# Editing a minibinder against an Aeromonadales NUDIX hydrolase

Target NUDIX hydrolase: MKAPKVGVIAVIWHQQRVLLVKRKHAPHAGHWGFPGGKLEWGETMSAGAARELQEETGVTARMDAPFACYDVLAEDAGQLAHHYVMVAVRGHYQSGTPVASDDADAVAWFSPEALPSPLCPDLQDIIERSQRN

Starting binder: MSEAEYFRRLREEAVRRFEASGDTDPFAKQYLRKERGYIEKIARGEATEANRAILRRLIRKILEEYQ

In silico complex, binder last:
Amino acid sequence: MKAPKVGVIAVIWHQQRVLLVKRKHAPHAGHWGFPGGKLEWGETMSAGAARELQEETGVTARMDAPFACYDVLAEDAGQLAHHYVMVAVRGHYQSGTPVASDDADAVAWFSPEALPSPLCPDLQDIIERSQRN
Amino acid sequence: MSEAEYFRRLREEAVRRFEASGDTDPFAKQYLRKERGYIEKIARGEATEANRAILRRLIRKILEEYQ
Repeated sequence: MKAPKVGVIAVIWHQQRVLLVKRKHAPHAGHWGFPGGKLEWGETMSAGAARELQEETGVTARMDAPFACYDVLAEDAGQLAHHYVMVAVRGHYQSGTPVASDDADAVAWFSPEALPSPLCPDLQDIIERSQRN
Repeated sequence: MSEAEYFRRLREEAVRRFEASGDTDPFAKQYLRKERGYIEKIARGEATEANRAILRRLIRKILEEYQ
């Protein structure tokens, strides 16, 4: 039986810049996005975002409560194949030098006023929402 | 058996279950790629204990989700 799944992204701030990862693989290969992954059974959304952040980049952050959520509807062969509810969690840098995992092309800090190109869908909106409140 | 070979056998079972399921979940595919990368680091003598912990979690996640 198909059911929506839950994913998390980490929107991490340091010195007014946000941490982004350049995707190596589909979907959106070559696009910049947030670290993230599936929420595990028994894991809180903030804990999941912190875990994915550390695994993908080596960064440790102090996490706030979730601030946004959105749907990702993915097709395979022209049919809806996956529905993720993605939960965005804001965090504040604590330690670790960002290093891209082998599964990513790059990791870096960006000012919202000088974001890289191309971006994963909705990334600018998510950044803006992270800054409000 | 080497540590790398041990993990390759575990990953082979995870891949088999995922492929048998017919699922195309993008996070599951990502996890399987990451597993291969960490195993290669172990084989080269470059893996940290943190790398091993992550590898064990990723394999466990796939094995538990795909029966």

Every structure and change in binding described here is a computed prediction, not a measurement.

## Round 1: R57->H

Q: Does R57->H compromise predicted recognition of the target?

A: No, it is essentially unaffected, and the starting design remains the incumbent. This helix 3 position trades a salt bridge to target E55 for hydrogen bonding and packing with target E40, apparently an even exchange.

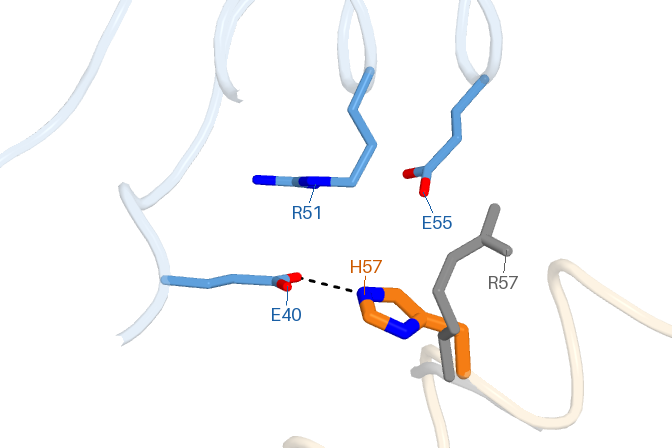
R57->H beside target E40, R51 and E55, with the old side chain gray, the new orange and the target's residues blue. Here and below, any dashes link polar atoms that lie close in one sampled model; the discussion ignores those that don't recur across predictions.

## Round 2: R33->E

Q: Is R33->E predicted to bind better, worse or the same as the incumbent?

A: Worse. In helix 2, R33 rests against target H25 and pairs with target D103. The variant cannot be placed reliably, but glutamate would plausibly repel that aspartate.

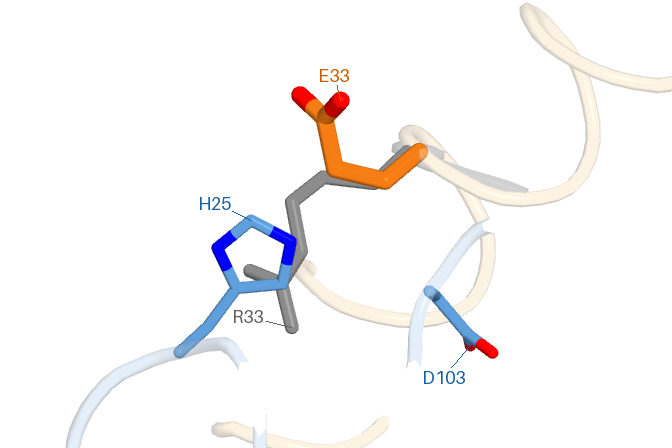
R33->E with target H25 and D103.

## Round 3: T24->S/R33->E

Q: Does T24->S/R33->E improve predicted binding, or is it a liability?

A: It's a liability. In the binder's loop, S24 keeps threonine's hydrogen bonds to target H82 and also reaches target D76. E33 still touches target H25 but loses the bridge to D103, the likelier culprit given round 2.

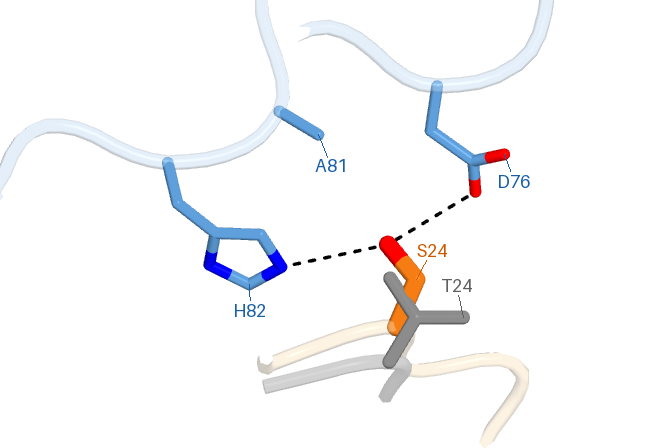
T24->S with target D76, A81 and H82.

## Round 4: D23->Q/F27->D

Q: Is D23->Q/F27->D a predicted upgrade over the incumbent?

A: No, it's a steep downgrade, with no dependable pose. Loop residue D23 normally pairs with target K5, while F27 in helix 2 nestles against target G37, K38, Y84 and M86. Burying a charge there is probably costly, though either edit could contribute.

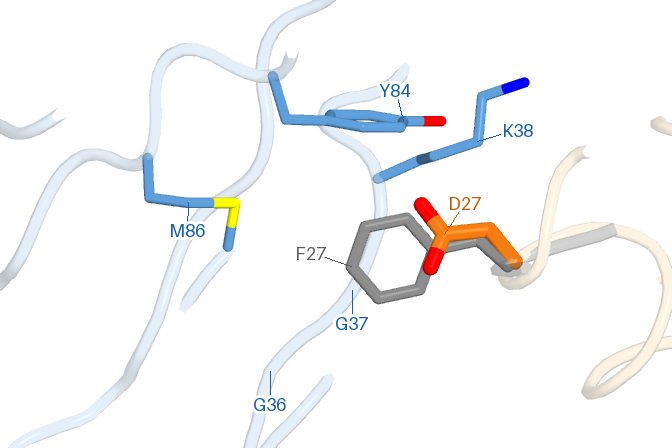
F27->D, laid onto the incumbent's pose, with target G37, K38, Y84 and M86.

## Round 5: F27->Y/K41->N

Q: Could you tell me whether F27->Y/K41->N improves predicted affinity?

A: No, predicted affinity drops. Y27 keeps most of phenylalanine's packing but loses target M86, perhaps because its hydroxyl suits that greasy neighbor poorly. In helix 2, N41 gives up only a glancing contact with target D102.

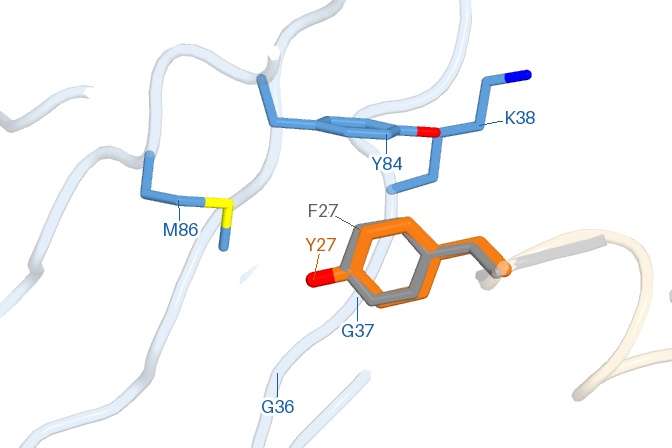
F27->Y with target G37, K38, Y84 and M86.

## Round 6: Y31->R

Q: Does Y31->R compromise modelled recognition of the target?

A: No, it holds about level. Y31, in helix 2, hydrogen bonds to the target's E52 and K38 backbone. Arginine instead pairs with target E40 while sitting near the positive K38, and binder K34 gains a bridge to target E55. Gains and losses seem to cancel.

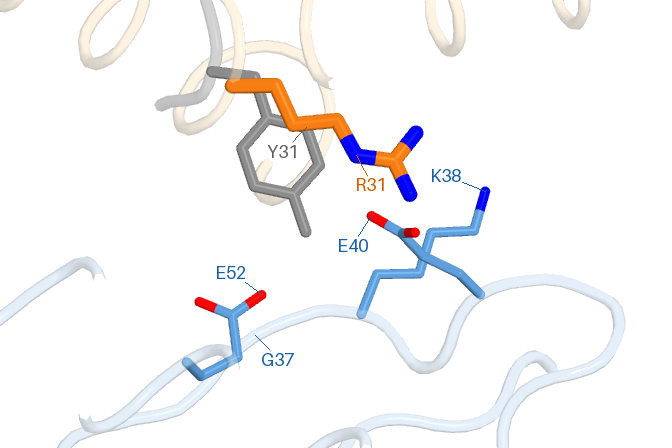
Y31->R with target K38, E40 and E52.

## Round 7: T24->I/R33->K

Q: Is predicted binding better, worse or the same with T24->I/R33->K?

A: Far worse, and no trustworthy pose emerges. Isoleucine lacks the hydroxyl that bonds to target H82, and lysine, though positive, may not match arginine's fit against target H25 and D103. Their effects cannot be separated.

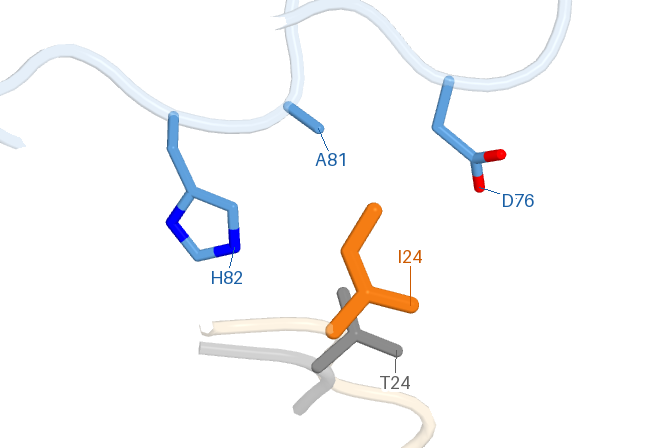
T24->I with target D76, A81 and H82.

## Round 8: D25->W/R33->N

Q: Does D25->W/R33->N help modelled binding, or is it a liability?

A: It's a severe liability, leaving the pose uncertain. Loop residue D25 pairs with target K5 and hydrogen bonds to target Y84 and H82. Both edits remove a charge used in a salt bridge, and tryptophan may also crowd the loop.

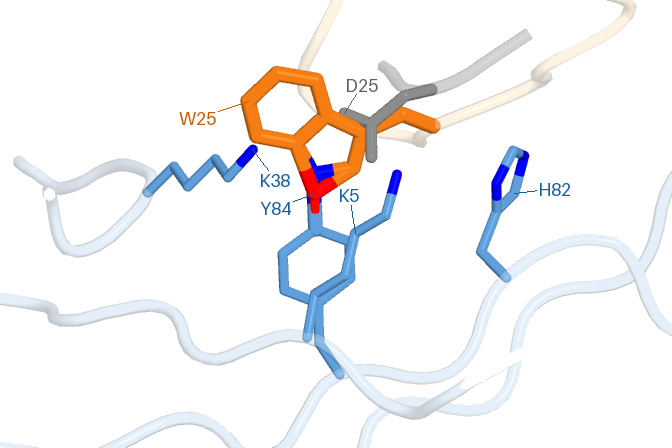
D25->W with target K5, H82 and Y84.

## Round 9: D25->L/Y31->N

Q: Is D25->L/Y31->N an upgrade in computed binding?

A: No, it's a large downgrade, without a settled pose. Leucine cannot pair with target K5, and asparagine is probably too short to reproduce tyrosine's bonds to target K38 and E52.

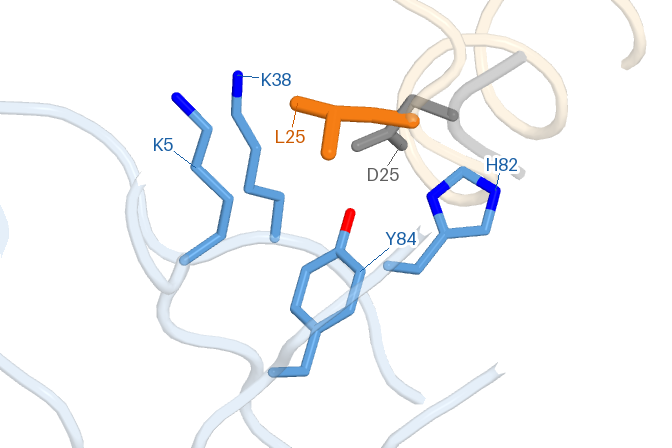
D25->L with target K5, H82 and Y84.

## Round 10: P26->N/F27->M

Q: Would you expect P26->N/F27->M to improve affinity?

A: No, predicted affinity falls, and the placement is unclear. P26 leans on target H82 and may steady the start of helix 2. Methionine stays hydrophobic but lacks F27's flat ring, so either edit might loosen the fit.

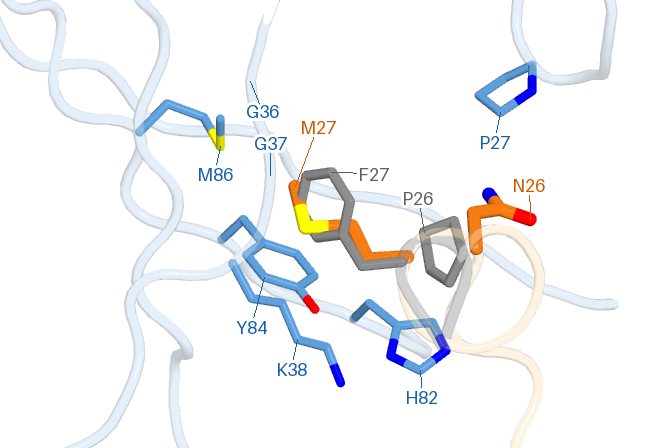
P26->N/F27->M with target P27, K38, H82, Y84 and M86.

## Round 11: D23->E/F27->W

Q: Does D23->E/F27->W compromise predicted recognition?

A: Yes, it is compromised. E23 only grazes target K5, losing the salt bridge. W27 keeps phenylalanine's partners and reaches target G7, but binder Y31 loses its hydrogen bonds, suggesting that the larger ring disturbs its neighbor.

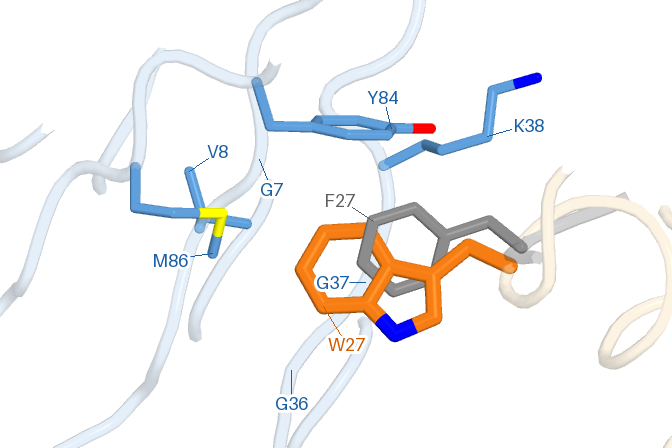
F27->W with target G7, G37, K38, Y84 and M86.

## Round 12: D25->Q

Q: Should D25->Q be expected to bind better, worse or the same?

A: Far worse, with no reliable pose. This edit isolates position 25, where even a polar replacement fails. A short, negative side chain seems necessary between target K5 and Y84, consistent with rounds 8 and 9.

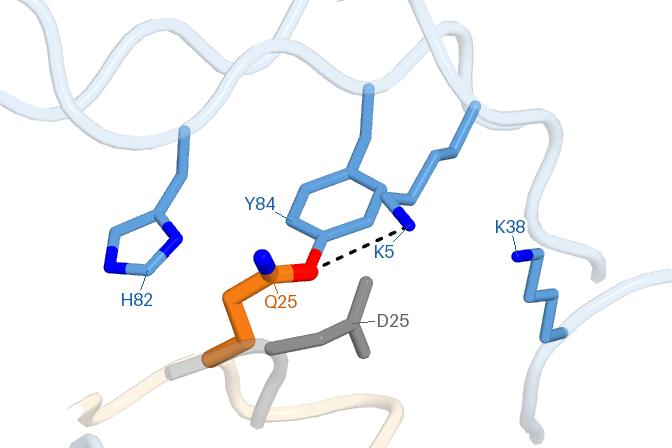
D25->Q with target K5, H82 and Y84.

## Round 13: Y31->F/E65->Y

Q: Does Y31->F/E65->Y improve computed binding, or is it a liability?

A: It's a major liability, and the pose is unresolved. The edits remove Y31's hydrogen-bonding hydroxyl and the helix 3 charge that pairs with target K38. Position 31 tolerates arginine, so the missing hydroxyl need not be the whole explanation.

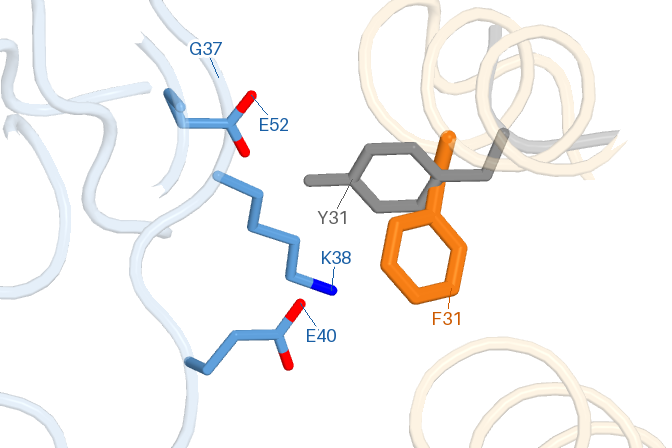
Y31->F with target K38, E40 and E52.

## Round 14: K34->R

Q: Is K34->R a predicted upgrade over the incumbent?

A: Yes, a large one, and it becomes the incumbent. In helix 2, K34 pairs with target E56 and touches target D103. Arginine bridges target E52, E55 and E56, probably because its broad guanidinium group can engage several carboxylates at once. Binder Q30 also gains a hydrogen bond to the target's G36 backbone.

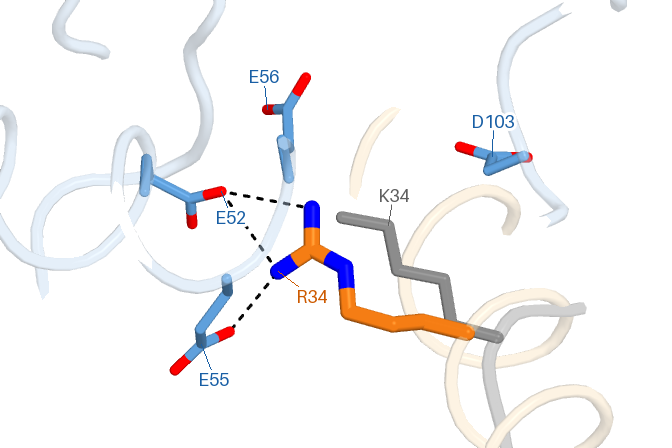
K34->R with target E52, E55, E56 and D103.

## Round 15: Q30->K/E35->M

Q: Could you tell me whether Q30->K/E35->M raises modelled affinity?

A: Yes, modelled affinity improves, and both helix 2 edits carry forward. K30 keeps the bond to target G36 and adds a salt bridge to target E56. Position 35 makes no lasting target contact before or after, so lysine is the likelier contributor, though it is not tested alone.

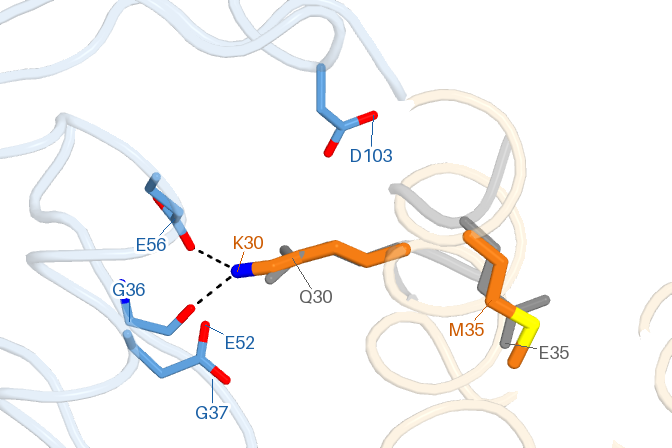
Q30->K/E35->M with target G36, E52, E56 and D103.

## Round 16: G37->R/K61->N

Q: Does G37->R/K61->N compromise predicted recognition?

A: No, it improves, and both edits join the incumbent. The binder's G37, in helix 2, hardly reaches target D102, whereas arginine pairs with it and bonds to the target's E55 backbone. In helix 3, N61 swaps a salt bridge with target E40 for a hydrogen bond. Arginine's reach plausibly helps, but neither edit is isolated.

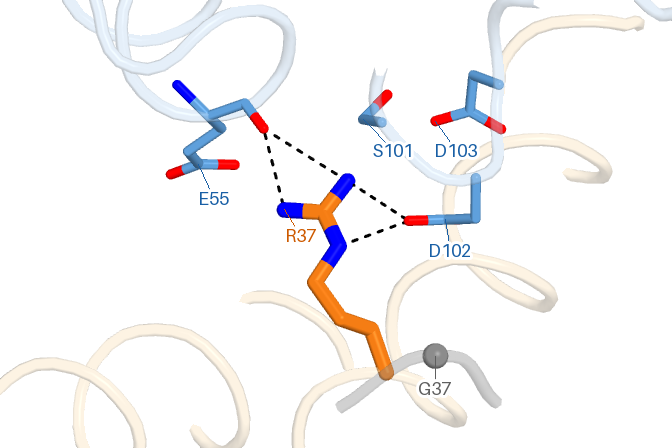
Binder G37->R with target E55, D102 and D103.

## Round 17: I54->Y

Q: Is computed binding better, worse or the same with I54->Y?

A: About the same, so the incumbent stays. In helix 3, tyrosine keeps isoleucine's packing against target E55 and adds target R51. Binder R37 gains salt bridges while binder R34 loses some, apparently to no net benefit.

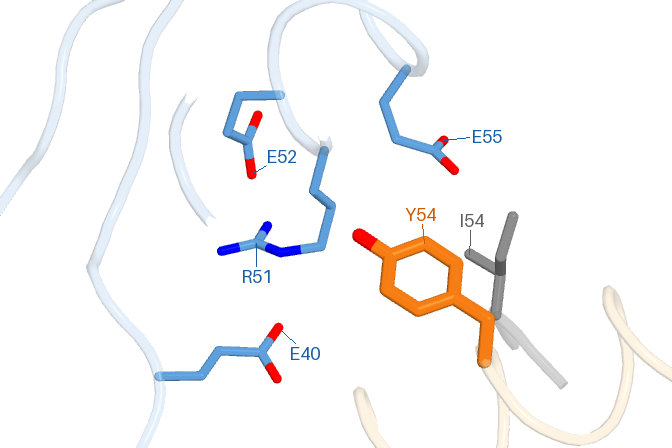
I54->Y with target R51 and E55.

## Round 18: F27->E/R37->F

Q: Does F27->E/R37->F improve predicted binding, or is it a liability?

A: It's a serious liability. E27 loses target M86 and brings negative charge near target E52, which binder Y31 lets go of. F37 still touches target D102 but cannot form the salt bridge. Both edits seem ill suited to this acidic surface.

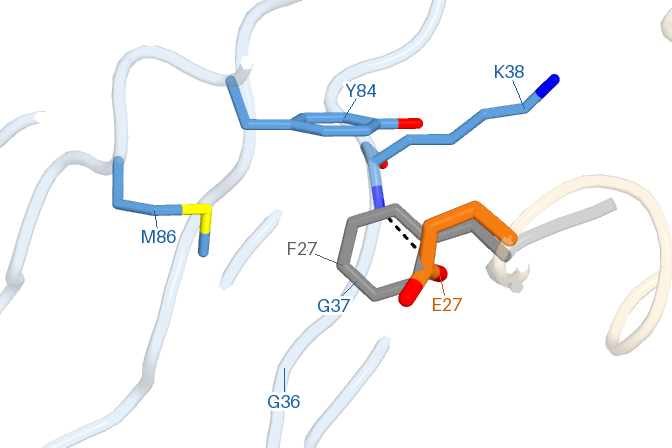
F27->E with target G37, K38, Y84 and M86.

## Round 19: Y31->W/R37->T

Q: Is Y31->W/R37->T an upgrade in expected binding?

A: No, it's a downgrade. W31 lies against target K38 and E40 without tyrosine's hydrogen bonds. T37 hydrogen bonds to target D102 but gives up the salt bridge and the bond to target E55. Either loss could explain the result.

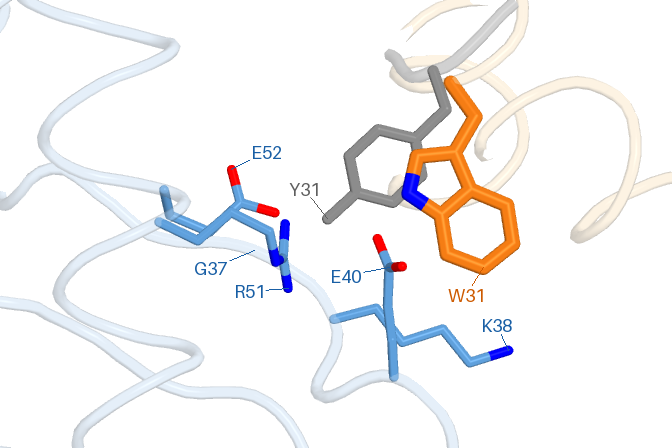
Y31->W with target K38, E40 and E52.

## What this target wants from a binder

The best design carries K34->R, Q30->K/E35->M and G37->R/K61->N, and is predicted to bind far better than the start, with a confidently modelled interface.

Final binder: MSEAEYFRRLREEAVRRFEASGDTDPFAKKYLRRMRRYIEKIARGEATEANRAILRRLIRNILEEYQ

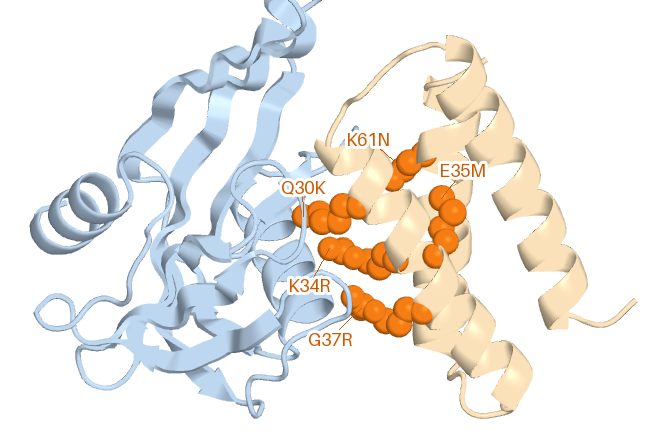
The final complex, with the target pale blue, the binder pale orange and side chains that differ from the start as orange spheres.

The predictions favor long, positive side chains along helix 2. Binder K30, R33, R34 and R37 together meet the acidic patch formed by target E52, E55, E56, D102 and D103, with arginine at 34 the clearest single gain.

They also favor keeping aspartate at binder position 25 for target K5 and Y84. Paired edits suggest a small hydroxyl side chain at 24 for target H82, and phenylalanine at 27 against target G37, K38, Y84 and M86. Position 31 accepts tyrosine or arginine, both long and able to make polar contacts, while 54 and 57 each tolerate the replacement tried.

The changes to avoid, by these predictions, are an acid at 33, the loss of aspartate at 25 and, less certainly, added charge or bulk at 27 or the removal of arginine at 37.